Scientist: The target is the endoribonuclease EndoA from an unclassified Clostridium: MKKEKYEIGDIVFVSKYKYENGEDGNNHLFVIISNDNEYIPIEYFGMIVSSQIKKAKYKSNVKIIKNNENGLHQDSIVKCDYIYKFPSKNIVMKIGRVDIDDYLKFIEIYNKFLEKVNEKITEKINL

The starting nanobody, numbered sequentially along its chain, is: QVQLQESGGGLVQAGGSLRLSCAASGRTSAIFTVGWFRQAPGKEREFVAAIRLSSGSTKYVDSVKGRFTISRDNSKNTVYLEMNSLKPEDTAVYYCGASIQVSGGLRSESFYNYWGQGTQVTVSS

The two are predicted to dock like this:
């Protein structure tokens, strides 16, 4: 069976993953943002895609409009404040990909989140 | 999107020093990692050093450890490579690359999504 390689910005359907709290999650869309850097990756990292569009009001969430390139059935949000890890074997299929401008926005938001965490840690250490 | 420009290359005698700069513009808030690579004539491009911008964590190829220092100034969107105790074998075109990928894997060219045009470093004996 031929193994596929997914690229950053791909939207994939994942059958099994873990939530932040360690509970099992099933059947969700993710935007690929990285992999394990093997020639044929066995693990990928992604940001979860949610249909809860009203949550776009939160600063860490980005609204994306469905289109033919991204393959979404409805307008959605991407939660940019947490990175999920899942094995490549749990990726069922690619449904599309986000455009580069959206991808860069996800990453910019995640970077700002990391900066804030680092600042708070530094303040505690210096006091 | 993201643009990178190297500067600071030139001709220097063995044992001398140079500081290379990699200035980023455009969507710079999306960059996680900046790396320096070099390519000598007739050779493949090789990893030199990298820095993760959020933490300041660094990696070096063994042949430059103790001689080269990679650093960042996030307020200027610039990464530096300070090269001391230069040797003729350091002669190469030096390239900076920027990665928009979160995870490690800093030593591979394919990890980097944007590249500068390169700056020549020549070390005379």
């Amino acid at each position: 069976m031929k193994k596929e390689k997914y690229e950053i910005g791909d939207i994939v359907f994942v059958s099994k993953y873990k939530y932040e709290n360690g509970e099992d999650g099933n059947n969700h869309l993710f935007v690929i943002i990285s992999n394990d850097n093997e020639y044929i990756p066995i693990e990928y990292f992604g940001m979860i895609v949610s249909s809860q569009i009203k949550k776009a009001k939160y600063k860490s969430n980005v609204k994306i409009i469905k289109n033919n390139e991204n393959g979404l059935h409805q307008d959605s949000i991407v939660k940019c404040d947490y990175i999920y890890k899942f094995p490549s074997k749990n990726i069922v299929m690619k449904i599309g990909r986000v455009d580069i401008d959206d991808y860069l926005k996800f990453i910019e938001i995640y970077n700002k989140f990391l900066e804030k965490v680092n600042e708070k840690i530094t303040e505690k250490i210096n006091l | 999107q993201v643009q990178l420009q190297e500067s600071g290359g030139g001709l220097v005698q063995a044992g001398g020093s140079l500081r290379l700069s990699c200035a980023a513009s455009g969507r710079t808030s999306a960059i996680f990692t900046v790396g320096w690579f070099r390519q000598a004539p007739g050779k493949e491009r090789e990893f030199v050093a990298a820095i993760r911008l959020s933490s300041g964590s660094t990696k070096y190829v063994d042949s430059v450890k103790g001689r080269f220092t990679i650093s960042r100034d996030n307020s200027k969107n610039t990464v530096y490579l300070e090269m001391n105790s230069l040797k003729p074998e350091d002669t190469a075109v030096y390239y900076c690359g920027a990665s928009i990928q979160v995870s490690g894997g800093l030593r591979s060219e394919s990890f980097y999504n944007y590249w500068g045009q390169g700056t020549q470093v020549t070390v005379s004996s």

Colleague: Every structure and binding outcome here is predicted, and none is measured.

Scientist: What verdict would you give G104F, in the binder's CDR3?

Colleague: Favourable; predicted binding goes up. Glycine only grazes target N37, whereas phenylalanine packs against target F45, plausibly a good aromatic pairing. Binder V102 also gains a backbone hydrogen bond to target S34, though binder F32 leaves target N111. This design becomes the reference.

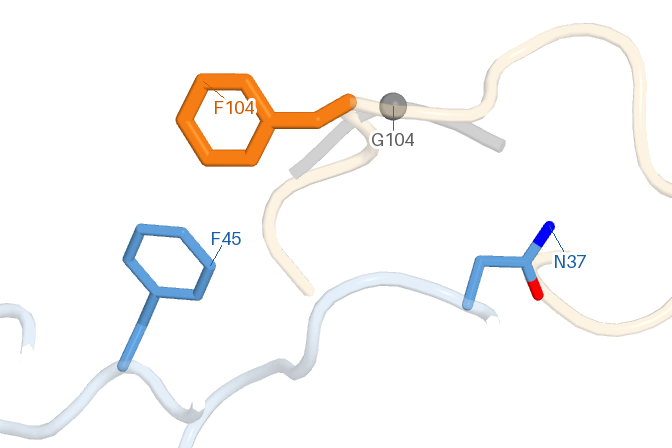
G104F near target N37 and F45, with the old side chain gray, the new one orange and target residues blue. Throughout, dashed lines are the polar contacts of just the one model drawn; the text goes by what most predictions agree on, which may be fewer bonds.

Scientist: I'm deciding whether to order N113L, also in CDR3. Is it better or worse than the reference?

Colleague: Worse; predicted binding drops. Asparagine brushes target I8, leucine finds no steady partner, and binder A30 slips off target I107. The extra hydrophobic surface seems to buy nothing.

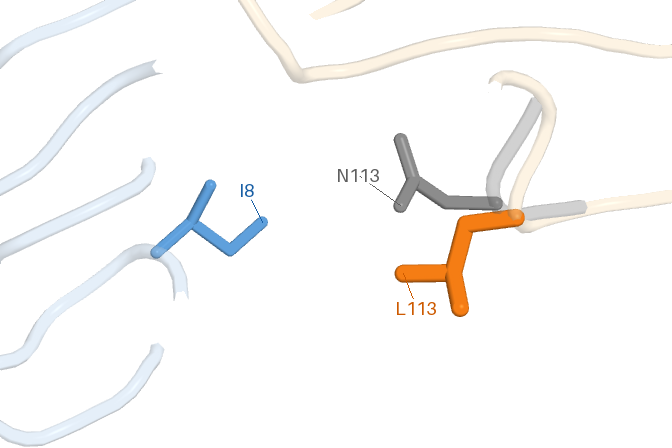
N113L beside target I8.

Scientist: Is the binder improved by I31T in CDR1, with F104W and N113S in CDR3?

Colleague: It appears not; predicted binding worsens sharply. In the reference, I31's backbone hydrogen-bonds to target N111, F104 meets target F45 and N113 skims target I8. This design has no reliable docked position, so I can't single out a cause.

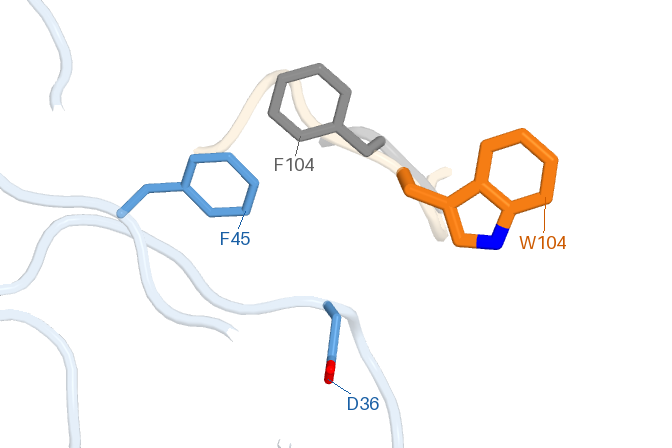
F104W laid onto the earlier design's pose, near target D36 and F45.

Scientist: How would you judge S54I, in CDR2?

Colleague: Neutral; predicted binding is about flat. Serine rests on target L114 and makes a backbone hydrogen bond to N118. Isoleucine gives up that bond but packs against both L114 and E115, apparently an even trade. The reference keeps serine.

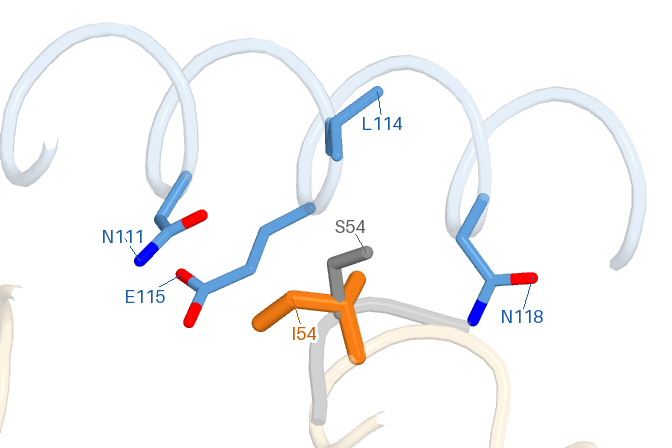
S54I with target N111, L114, E115 and N118.

Scientist: Would S29D in CDR1, S54D in CDR2 and F111W in CDR3 together bind better or worse?

Colleague: Far worse, by prediction. The original serines sit against the target helix running from E108 to N118, and binder F111 touches target N37. No convincing complex emerges for this design. Aspartates near target E108 and E115 could be repelled, but the tryptophan may also contribute.

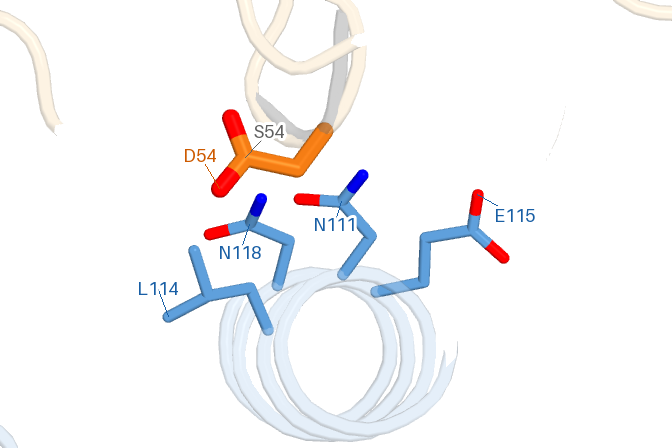
S54D laid onto the earlier design's pose, near target N111, L114, E115 and N118.

Scientist: Does Q101G alone, in CDR3, improve the binder?

Colleague: It appears not; predicted binding falls steeply. Glutamine lies against target I8, and with glycine the binder's placement becomes uncertain. Losing that packing, or loosening the loop, may be too costly with these neighbouring residues.

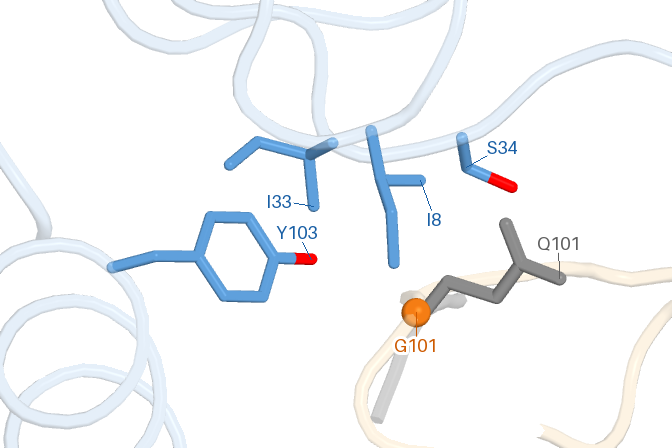
Q101G among target I8, I33, S34 and Y103.

Scientist: What's your verdict on R27Q and F32L in CDR1, with I100V in CDR3?

Colleague: Unfavourable; predicted binding goes down. Glutamine keeps arginine's packing on target L104 but loses its salt bridges to D101 and E108. Leucine meets target I107 and N111 instead of Y110 and L114, and valine no longer reaches target I8. The backbone hydrogen bonds from binder I31 and S54 also disappear. Any of these losses could matter.

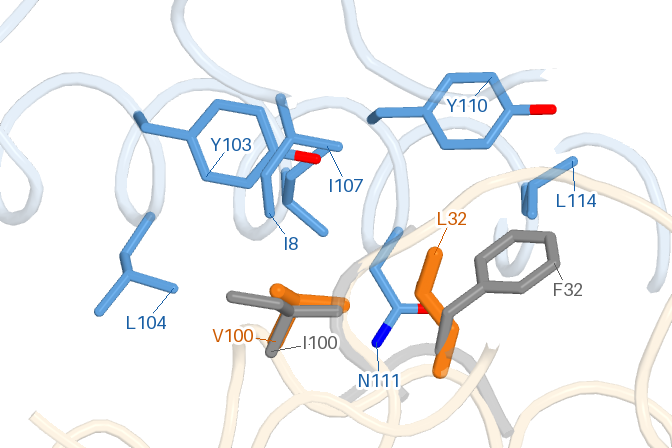
I100V and F32L with target I8, Y103, L104, I107, Y110, N111 and L114.

Scientist: If I order S55N, in CDR2, should I expect better or worse binding?

Colleague: Neither; it's predicted to be about the same. Both residues only graze target N118, suggesting a peripheral position. Binder G105 gains a backbone hydrogen bond to target N37 without evident benefit, and the reference stands.

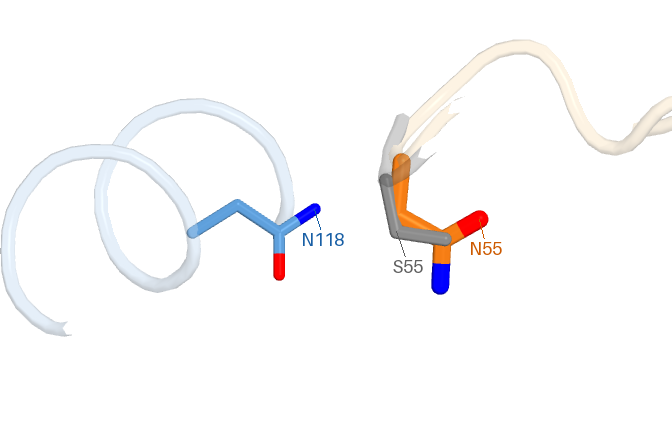
S55N beside target N118.

Scientist: Is the binder improved by I31Y in CDR1, with Q101G and F104G in CDR3?

Colleague: It appears not; predicted binding is much weaker. The old residues touch target N111, I8 and F45 respectively, and this design finds no dependable pose. Both glycines remove side chains that pack, and each is already the poorer choice in a single comparison. The tyrosine's effect is unknown.

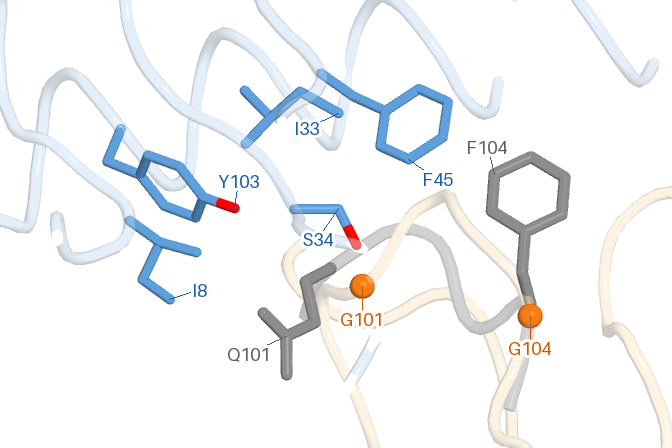
Q101G and F104G laid onto the earlier design's pose, with target I8, I33, S34, F45 and Y103.

Scientist: What verdict does F111E, in CDR3, get?

Colleague: Favourable; predicted binding rises. Both side chains lie against target N37, and binder A30 loses target I107, so the contacts don't explain the gain. Glutamate may simply suit a polar neighbour better. This is the new reference, carrying G104F and F111E.

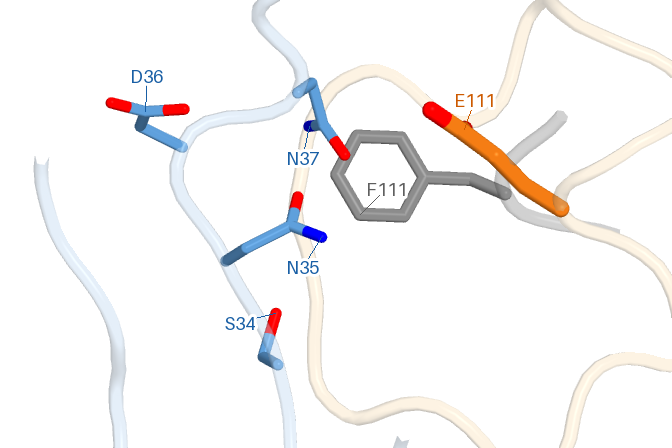
F111E near target S34, N35, D36 and N37.

Scientist: I'm considering R27K and S29H in CDR1, with F104L in CDR3. Better or worse?

Colleague: Much worse; predicted binding drops heavily. Lysine still touches target L104 but, despite its charge, loses the salt bridges to D101 and E108. Histidine preserves serine's contacts with target E108 and N111, while leucine fails to hold target F45. I suspect the lysine and leucine, though neither is isolated.

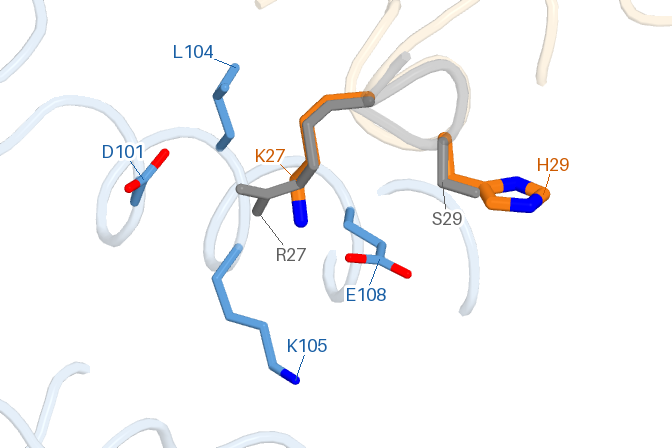
R27K and S29H with target D101, L104, K105 and E108.

Scientist: Do S54I in CDR2, plus Q101G and S103Y in CDR3, improve the binder?

Colleague: It appears so; predicted binding strengthens. Isoleucine trades the bond to target N118 for packing along N111, L114 and E115. Glycine only skims target I8, but the new tyrosine packs on I8 and S34, where serine merely brushed S34. Binder V102 gains target I83, while binder F32 loses target L114.

Tyrosine may take over glutamine's role at I8, which would explain why Q101G is tolerated here, but S103Y is never tested alone. All three substitutions enter the reference.

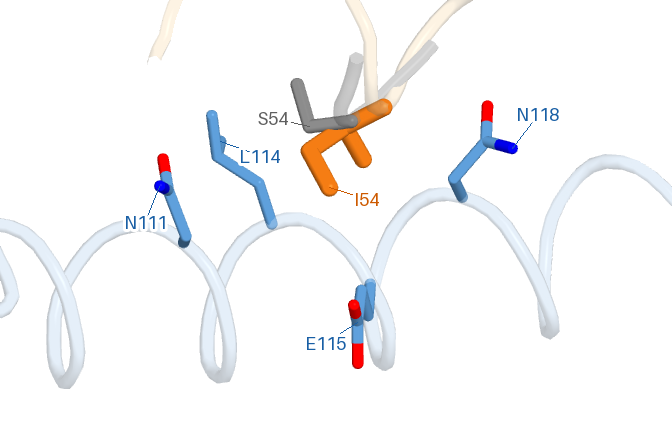
S54I alongside target N111, L114, E115 and N118.

Scientist: How do you rate R27P in CDR1, with Y103R and Y114D in CDR3?

Colleague: Very unfavourable; predicted binding plunges. In the reference, R27 pairs with target D101 and E108, binder Y103 covers target I8 and S34, and Y114 grazes target I100. This design can't be placed with confidence. Proline cannot form salt bridges, and arginine is probably a poor partner for I8, but their effects are inseparable from the aspartate's.

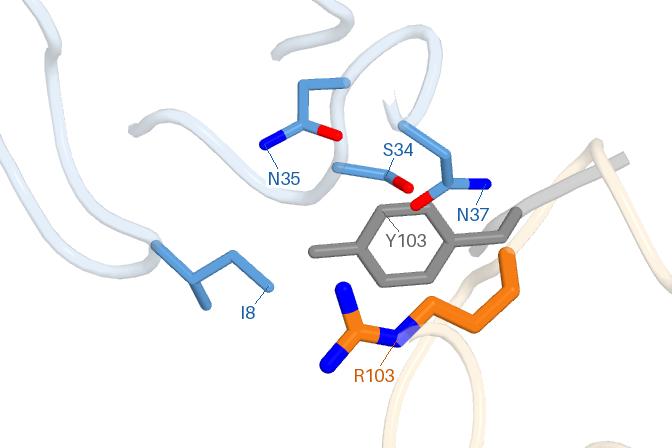
Y103R near target I8, S34, N35 and N37.

Scientist: Would I100V by itself, in CDR3, bind better or worse than the reference?

Colleague: Worse; predicted binding declines. Valine retains the backbone hydrogen bond to target Y103 and the packing on target Y103 and L104, but loses I8. Isoleucine's extra carbon seems necessary to span this hydrophobic patch.

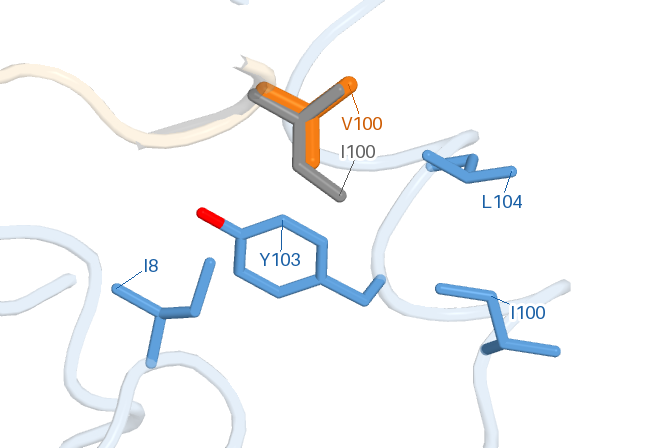
Binder substitution I100V among target I8, I100, Y103 and L104.

Scientist: Is R27H, in CDR1, an improvement?

Colleague: It appears not; predicted binding worsens greatly. Histidine touches target L104 and hydrogen-bonds to E108, but loses the salt bridges and the bond to D101's backbone. Binder F32 also leaves target Y110. Given that lysine loses those bridges too, arginine's reach and broad charged tip probably matter beyond charge alone.

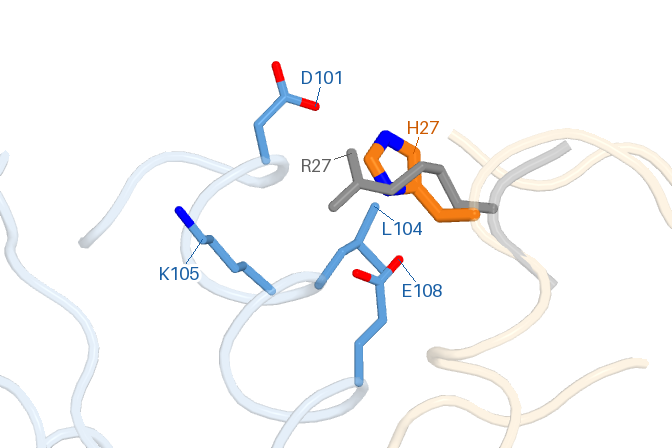
R27H with target D101, L104, K105 and E108.

Scientist: And your verdict on L53R, in CDR2?

Colleague: Neutral; predicted binding holds about level. Leucine has no stable contact, and arginine only brushes target N111 and E115. A positive charge near an acid seems to add little without a salt bridge, so leucine stays.

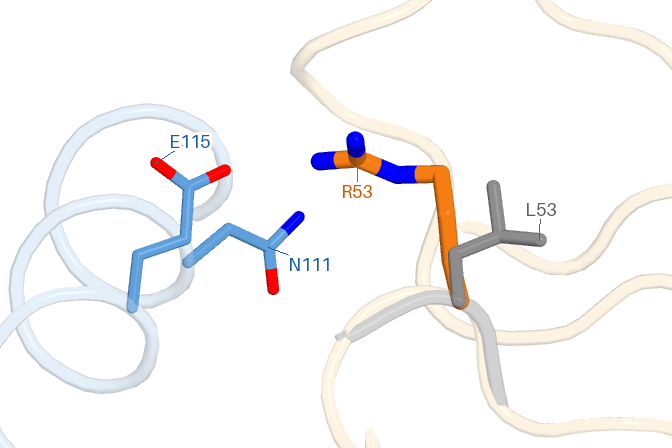
L53R near target N111 and E115.

Scientist: Which design is best overall?

Colleague: The one carrying S54I, Q101G, S103Y, G104F and F111E. It is predicted to bind far better than the start, with moderate confidence in the interface: QVQLQESGGGLVQAGGSLRLSCAASGRTSAIFTVGWFRQAPGKEREFVAAIRLISGSTKYVDSVKGRFTISRDNSKNTVYLEMNSLKPEDTAVYYCGASIGVYFGLRSESEYNYWGQGTQVTVSS

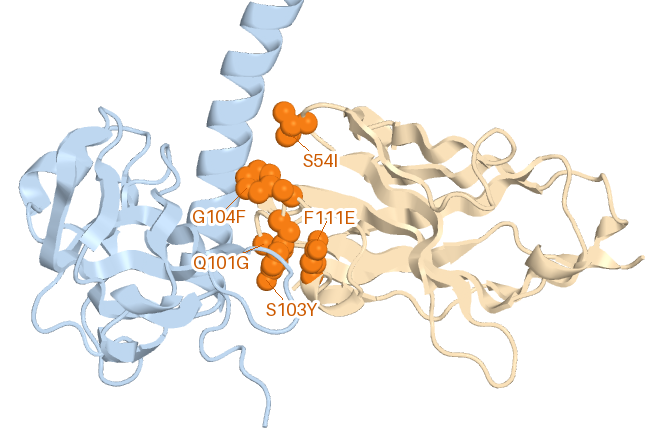
The final complex, with the target pale blue, the binder pale orange and side chains that differ from the start as orange spheres.

Scientist: So what does this target want from a binder?

Colleague: The predictions favour arginine at binder position 27, bridging target D101 and E108, with binder residues 29 to 32 lying along the same helix. In CDR3, they favour isoleucine at 100 against target I8, Y103 and L104, and aromatic packing from binder F104 onto target F45. Binder V102, never varied, pairs its backbone with target I33 and packs on I83 and Y110. Covering target I8 with glutamine at 101 or tyrosine at 103 also seems valuable. Glutamate is preferred to phenylalanine at binder 111, and in the final model it hydrogen-bonds to target N37.

The CDR2 substitutions tried singly at 53 to 55 make little difference. The predictions argue against replacing binder R27, shortening binder I100, putting leucine at 113, giving up F104, or using glycine at 101 without other packing on target I8.